Target, Amoebiasin-2 from Entamoeba: MKQFIFFALLCTSTYAAIHILTEKEDHATLHISFNDLIKIQLRTNPSTGYAWNIEYPTDTFSLSQDTIKAEPHPSGMVGFPSIREIQLKPLKVGTTTIKLGYSRPWEKGKEPLRSLTYSVVIR

Starting design, a 93-residue minibinder: PAPPRNLSPEQRAEVAERRAGMAKQLAEDPDLSSQAGTAIKQILQYIVEQTGDAEARRLFDRAVREKSAERLIELIAYLGRPPLSDYMDDDPQ

Backbone model:
Amino acid sequence: MKQFIFFALLCTSTYAAIHILTEKEDHATLHISFNDLIKIQLRTNPSTGYAWNIEYPTDTFSLSQDTIKAEPHPSGMVGFPSIREIQLKPLKVGTTTIKLGYSRPWEKGKEPLRSLTYSVVIR
Amino acid sequence: PAPPRNLSPEQRAEVAERRAGMAKQLAEDPDLSSQAGTAIKQILQYIVEQTGDAEARRLFDRAVREKSAERLIELIAYLGRPPLSDYMDDDPQ
């Protein structure tokens, strides 16, 4: 009688969760696992000269995506907003803050039109 | 391509001020990988796409390929010529 020793292959298919942050989550605290992703999705209108400026600790996050996607609109119309999508990947565990300001890059010292703050707990 | 807007003299002055602000920012900080540089590229890309102007598109593509703030400043100057100068920012409402 031959016995096979089966090594239990722990195939943990650990899927990274994607946590969505929008203007609605301003001042919220987000709890994530180290292997998760943060996707920030914000309305923007580049034709106005306003852009989101993001501040995050570069030792805590890497920026893995930063795109602008136009929303569909009727032909010949202008002024429809776009969505800026920023993806961050944790680099270490801990508690940290992400801040964003909506401003024109050349208007230094002027208060942002909008400001957002997210607190993030990475485990 | 979207048509240019009929701008008031006040609106034309505002749009011209924004072009000058972008050019000044690029001249003072030519790093196109900075957040300010990236934002200005995105703004100019949008404006170029709205104009449908083939020369503006060629100038933009060259500036991006060469990673050159100076080429973007040349594009801003080109966009300042009528009728291209009549493109305005959209109401954020």

The target's site includes the stretch from Asn45 to Ile54, a loop around Val78 and Gly79, and another loop bearing Arg104, Pro105, Trp106 and Lys108. The binder faces it with two helices and its terminal loops. Every complex here is modeled, and every binding outcome is predicted from those models rather than measured.

Q: Binder loop residue Asp89 rests against target Ser47 and Thr48. For predicted binding, is Asp89→Thr an upgrade or a downgrade?

A: Neither; the start remains the working design. Threonine hydrogen-bonds to target Ser47 and touches Gly79, whose backbone gains a bond to binder Tyr46. One small polar side chain apparently substitutes for another in this setting.

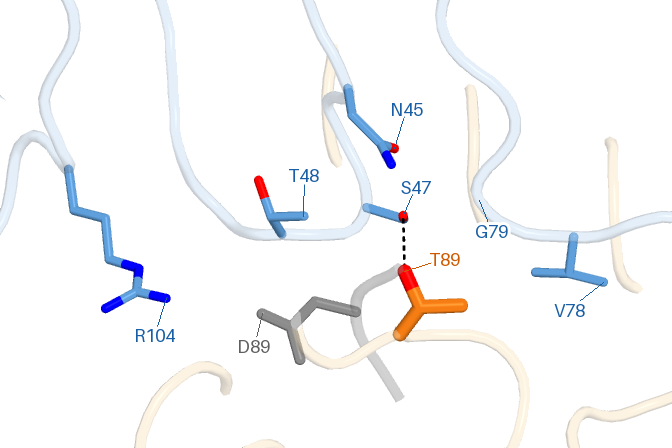
Asp89→Thr, with the old side chain gray, the new one orange, and target residues, including Ser47, Thr48 and Gly79, blue. Here and below, any dashes link polar atoms that lie close in one sampled model; the description keeps to bonds found in a majority of the models.

Q: Binder Glu28, in helix 1, has no lasting target contact, while Gln35, in helix 2, touches target Ile54 and hydrogen-bonds to its backbone. Does Glu28→Asp with Gln35→Leu at least match the working design?

A: No, it is predicted to fall short, and its pose is uncertain. Leucine cannot make glutamine's hydrogen bond, a plausible cause, though neither replacement is tested alone.

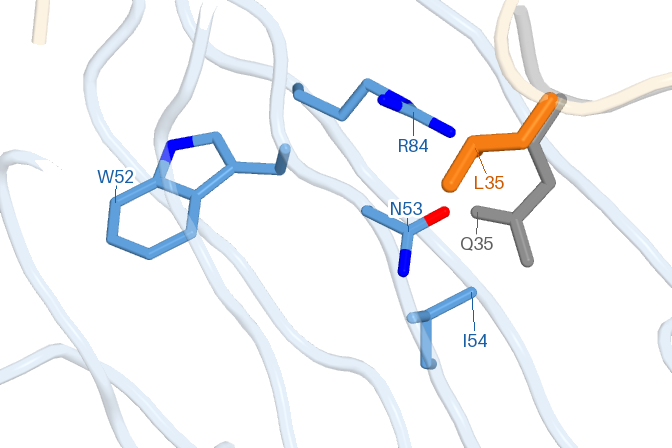
Gln35→Leu, overlaid on the earlier pose, near target Trp52, Asn53 and Ile54.

Q: Binder Ile40, in helix 2, leans on target Pro105. Would Ile40→Thr tighten or loosen the modeled grip?

A: Loosen it greatly. No reliable pose emerges, but the smaller, more polar threonine probably covers the nonpolar proline ring poorly.

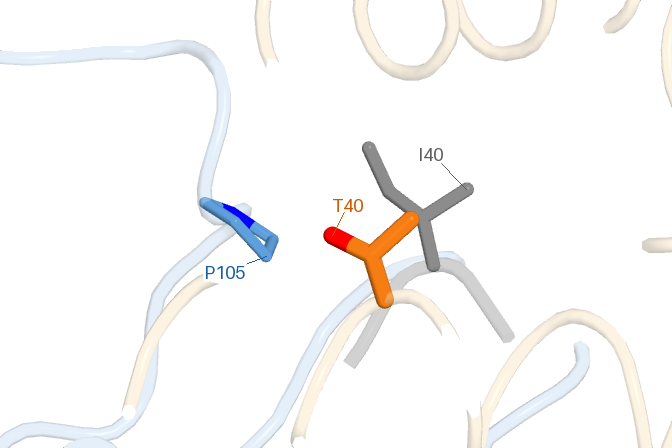
Ile40→Thr beside target Pro105.

Q: In helix 1, binder Arg18 lies against target Trp106 and the likewise positive Arg104, while binder Gly21 grazes that tryptophan. Should Arg18→Glu with Gly21→Ala be avoided?

A: Yes, predicted binding drops. An opposite charge might seem attractive beside target Arg104, but the model finds no dependable placement. Poorer packing by glutamate or crowding by alanine could be responsible.

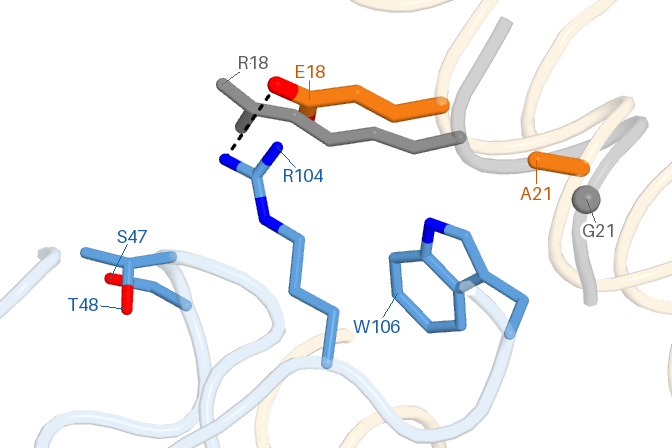
Arg18→Glu and Gly21→Ala near target Arg104 and Trp106.

Q: Is Arg18→His alone, at that same contact with target Arg104 and Trp106, an upgrade or a downgrade?

A: A predicted downgrade, with the pose in doubt. Histidine largely removes the charge, but its short, polar ring may replace arginine's long packing surface poorly.

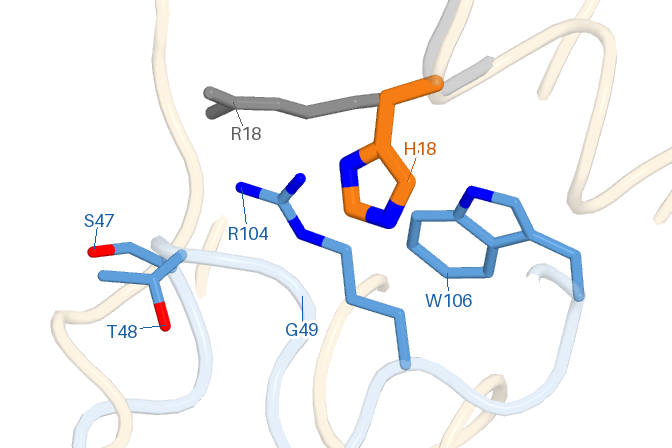
Arg18→His, overlaid on the earlier pose, near target Thr48, Arg104 and Trp106.

Q: Binder loop residue Asp90 touches target Gly79 and hydrogen-bonds through its backbone to target Ser47. With the working design as the bar, does Asp90→Pro clear it?

A: Yes, by a wide predicted margin, and this becomes the working design. Proline itself only brushes target Thr48. Elsewhere, binder Pro3 meets target Val78, binder Arg18 hydrogen-bonds to the target's Thr48 backbone, and binder Asp89 bonds to target Asn45. Proline's rigidity may settle the loop in a shape that favors these contacts.

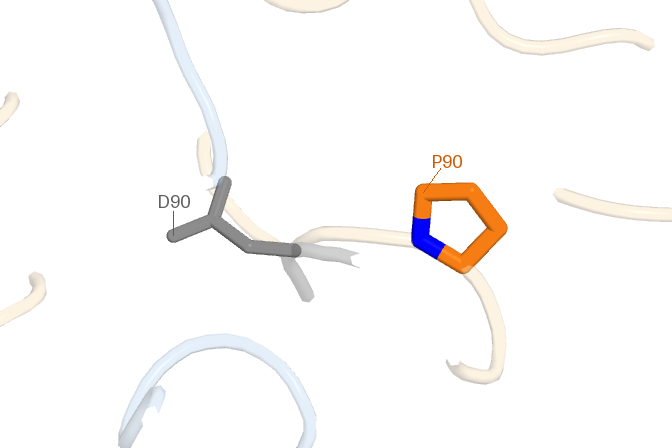
Asp90→Pro, with the old binder overlaid on the new pose and no target residue near enough to draw.

Q: Binder Asp89 now hydrogen-bonds to target Asn45 and Ser47, and also pairs backbone to backbone with the latter. Would Asp89→Ser tighten or loosen the modeled grip?

A: Loosen it. Serine keeps the backbone bond and touches target Ser47 and Thr48, but the side-chain bonds vanish, as does binder Asp91's salt bridge to target Arg104. Despite gains elsewhere, the proline-bearing loop seems to sit better with aspartate.

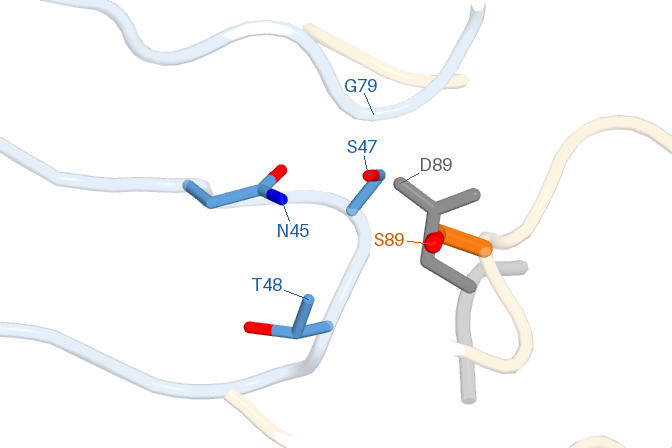
Asp89→Ser near target Asn45, Ser47 and Thr48.

Q: In helix 2, binder Thr38 makes no consistent contact, and Ala39 skims target Ala51 and Pro105. Should Thr38→Ile with Ala39→Gly be avoided?

A: No, predicted binding improves, and both replacements enter the working design. Isoleucine just reaches target Asp66 and Arg84, and glycine keeps alanine's faint contacts. Binder Ile40 and Ile43 gain packing against target Pro105, although a few other contacts lapse. Removing alanine's methyl may let the helix nestle closer, but the credit belongs to the pair.

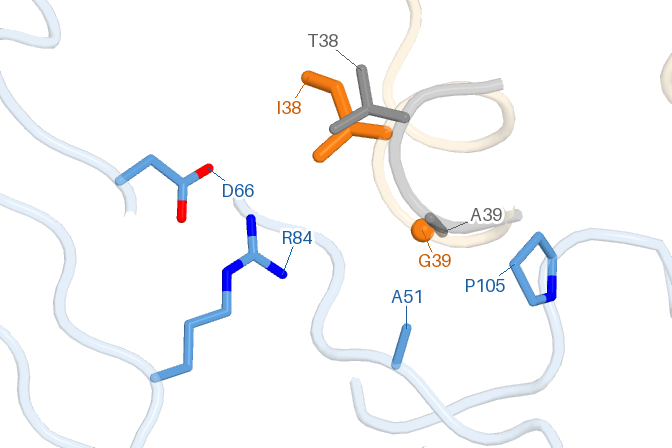
Thr38→Ile and Ala39→Gly with target Ala51, Asp66, Arg84 and Pro105.

Q: Binder Tyr46, in helix 2, covers target Pro46 and Ser47 and hydrogen-bonds to the target's Phe80 backbone. Is Tyr46→Phe an upgrade or a downgrade?

A: A sideways move in the predictions, so tyrosine stays. Phenylalanine loses the hydrogen bond but keeps the packing, suggesting that the ring matters more than the hydroxyl.

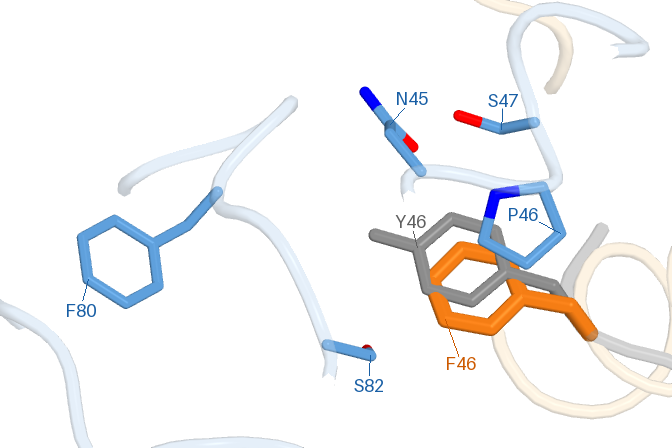
Tyr46→Phe near target Pro46, Ser47 and Phe80.

Q: Binder Gln25, in helix 1, lies against target Trp106 and hydrogen-bonds to target Lys108. Is Gln25→Tyr at least as good as the working design?

A: No, it is predicted to fall far short. Tyrosine still touches the tryptophan, but the lysine bond disappears and the pose shifts, separating binder Pro3 and Arg5 from target Val78. The bulky ring probably cannot fit as glutamine does.

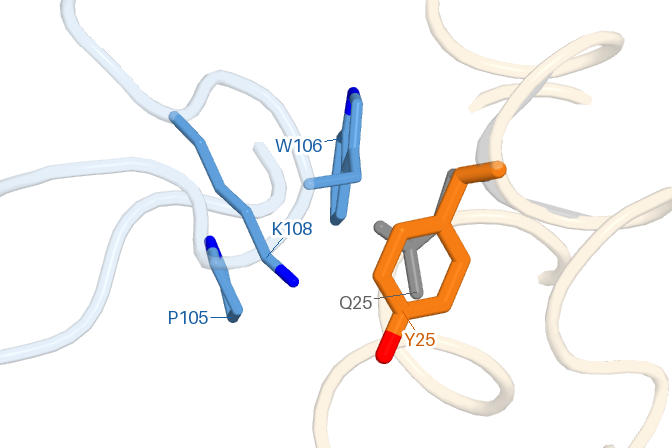
Gln25→Tyr, with the old binder overlaid on the new pose, near target Pro105, Trp106 and Lys108.

Q: Binder loop residue Arg5 touches target Val78, while binder Tyr46 engages target Pro46, Ser47 and Phe80. Would Arg5→Asn with Tyr46→Asn tighten or loosen the modeled grip?

A: Loosen it sharply. Neither asparagine holds a target contact, and binder Pro3 also leaves target Val78. Both side chains are probably too short and polar to reproduce the packing, though their separate costs are unknown.

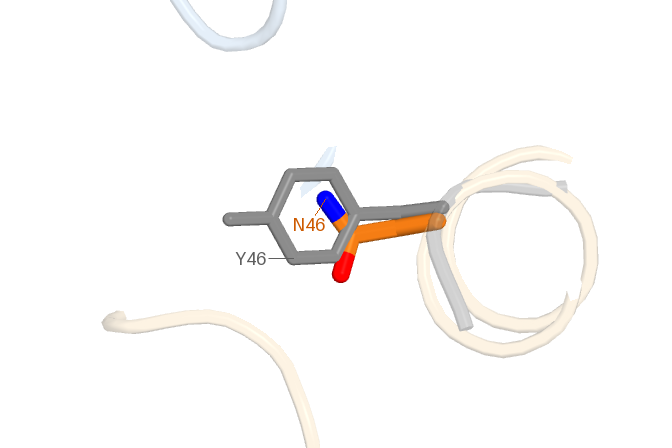
Tyr46→Asn, with the old binder overlaid on the new pose and no target residue within drawing range.

Q: In the working design, Asp89 sits against target Ser47, hydrogen-bonding through both side chain and backbone. Should Asp89→Phe be avoided?

A: Yes, computed binding drops. Only the backbone bond survives there, and binder Pro3 and Arg5 lose target Val78. A large ring without polar groups seems ill suited to this polar patch.

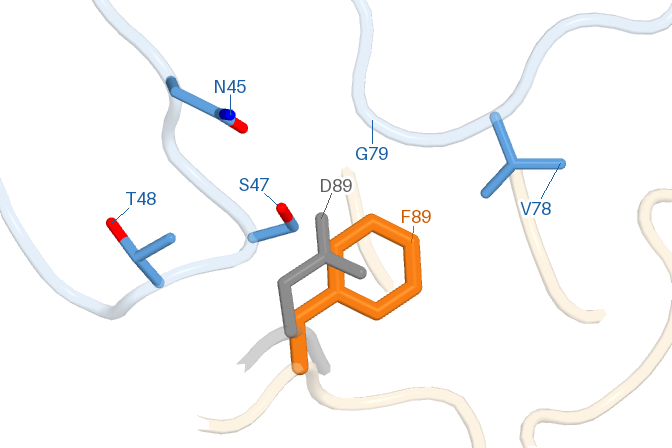
Asp89→Phe near target Asn45, Ser47 and Val78.

Q: Binder Ile40 still rests on target Pro105. For predicted binding, is Ile40→Lys an upgrade or a downgrade?

A: A large downgrade. Lysine reaches the proline, but the binder shifts, making new contacts while giving up packing against target Val78 and Arg104. Together with the threonine design, this suggests that the position needs nonpolar bulk.

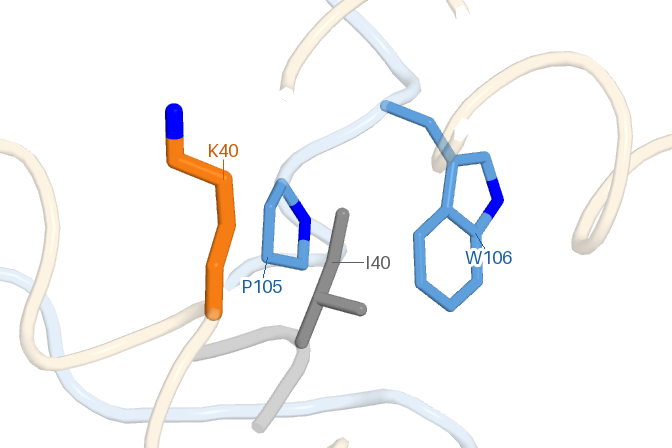
Ile40→Lys beside target Pro105 and Trp106.

Q: Binder Arg5 touches target Val78, while binder Arg18 contacts target Arg104 and Trp106 and bonds to the target's Thr48 backbone. Does Arg5→Met with Arg18→Lys meet the working design's standard?

A: No, predicted binding is weaker. Methionine finds no stable contact, and binder Pro3 loses target Val78. Lysine keeps the hydrogen bond and tryptophan contact, and remains near target Arg104 without packing against it. Lost packing with unrelieved repulsion may explain the result, but either replacement could be responsible.

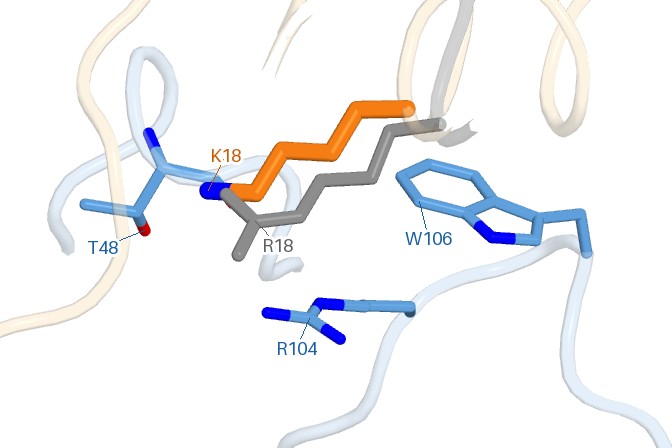
Arg18→Lys with target Thr48, Arg104 and Trp106.

Q: Would Arg18→Trp, replacing the binder arginine beside target Thr48, Arg104 and Trp106, tighten or loosen the modeled grip?

A: Neither, likely, so arginine stays. Tryptophan lies against all three and target Gly49. Broader packing and relief from repulsion may be offset by the lost hydrogen bond and the need to accommodate a rigid ring.

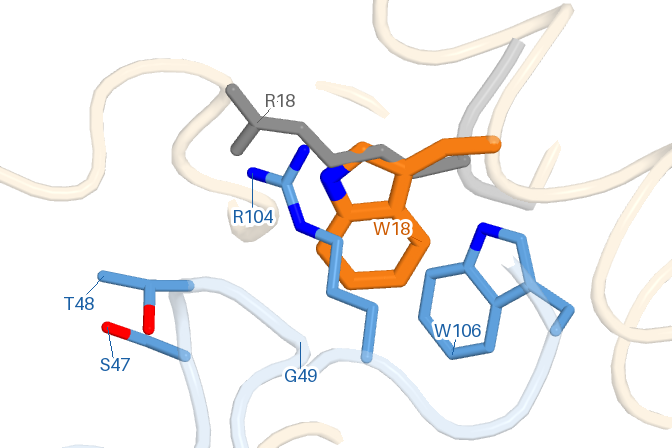
Arg18→Trp with target Thr48, Gly49, Arg104 and Trp106.

Q: Binder Arg18 thus retains its bond to target Thr48 and its contacts with target Arg104 and Trp106. Should Arg18→Met be avoided?

A: No, it boosts predicted binding and joins the working design. Methionine gives up the hydrogen bond but fits against all three residues, while binder Arg5 gains a bond to target Ser47. A flexible, uncharged chain probably preserves packing without repulsion, and adapts more easily than histidine or tryptophan.

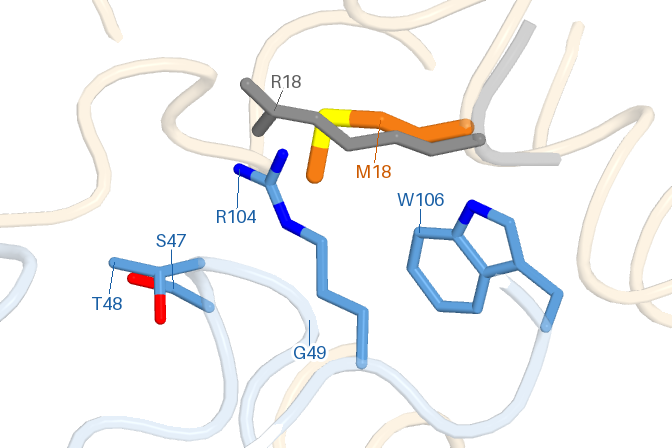
Arg18→Met with target Thr48, Arg104 and Trp106.

The best design overall carries Arg18→Met, Thr38→Ile, Ala39→Gly and Asp90→Pro. It is predicted to bind far better than the start, and its interface is modeled with confidence.

Final sequence: PAPPRNLSPEQRAEVAEMRAGMAKQLAEDPDLSSQAGIGIKQILQYIVEQTGDAEARRLFDRAVREKSAERLIELIAYLGRPPLSDYMDPDPQ

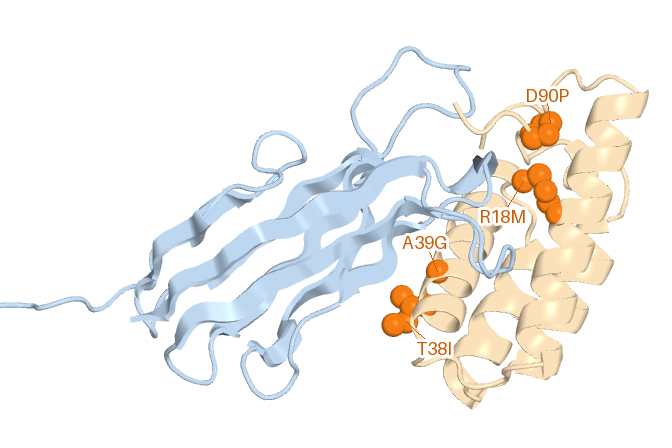
The whole final complex, with the target pale blue, the binder pale orange, and side chains that differ from the start as orange spheres.

The predictions favor a binder that surrounds target Pro105 and Trp106 with nonpolar side chains: Met18 and Met22 from helix 1, and Ile40 and Ile43 from helix 2. Binder position 46 does well with an aromatic ring over target Pro46 and Ser47, and binder Ile38 and Gly39 are favored together. Around this core, binder Gln25 hydrogen-bonds to target Lys108, and binder Gln35 to the target's Ile54 backbone. In the binder's C-terminal loop, the models prefer Pro90 preceded by Asp89, whose backbone pairs with target Ser47.

On the binder, the predictions argue against threonine or lysine at 40, tyrosine at 25, histidine at 18, and serine or phenylalanine at 89. Less certainly, because they appear only in paired replacements, they also disfavor glutamate or lysine at 18, leucine at 35, asparagine at 46, and giving up Arg5.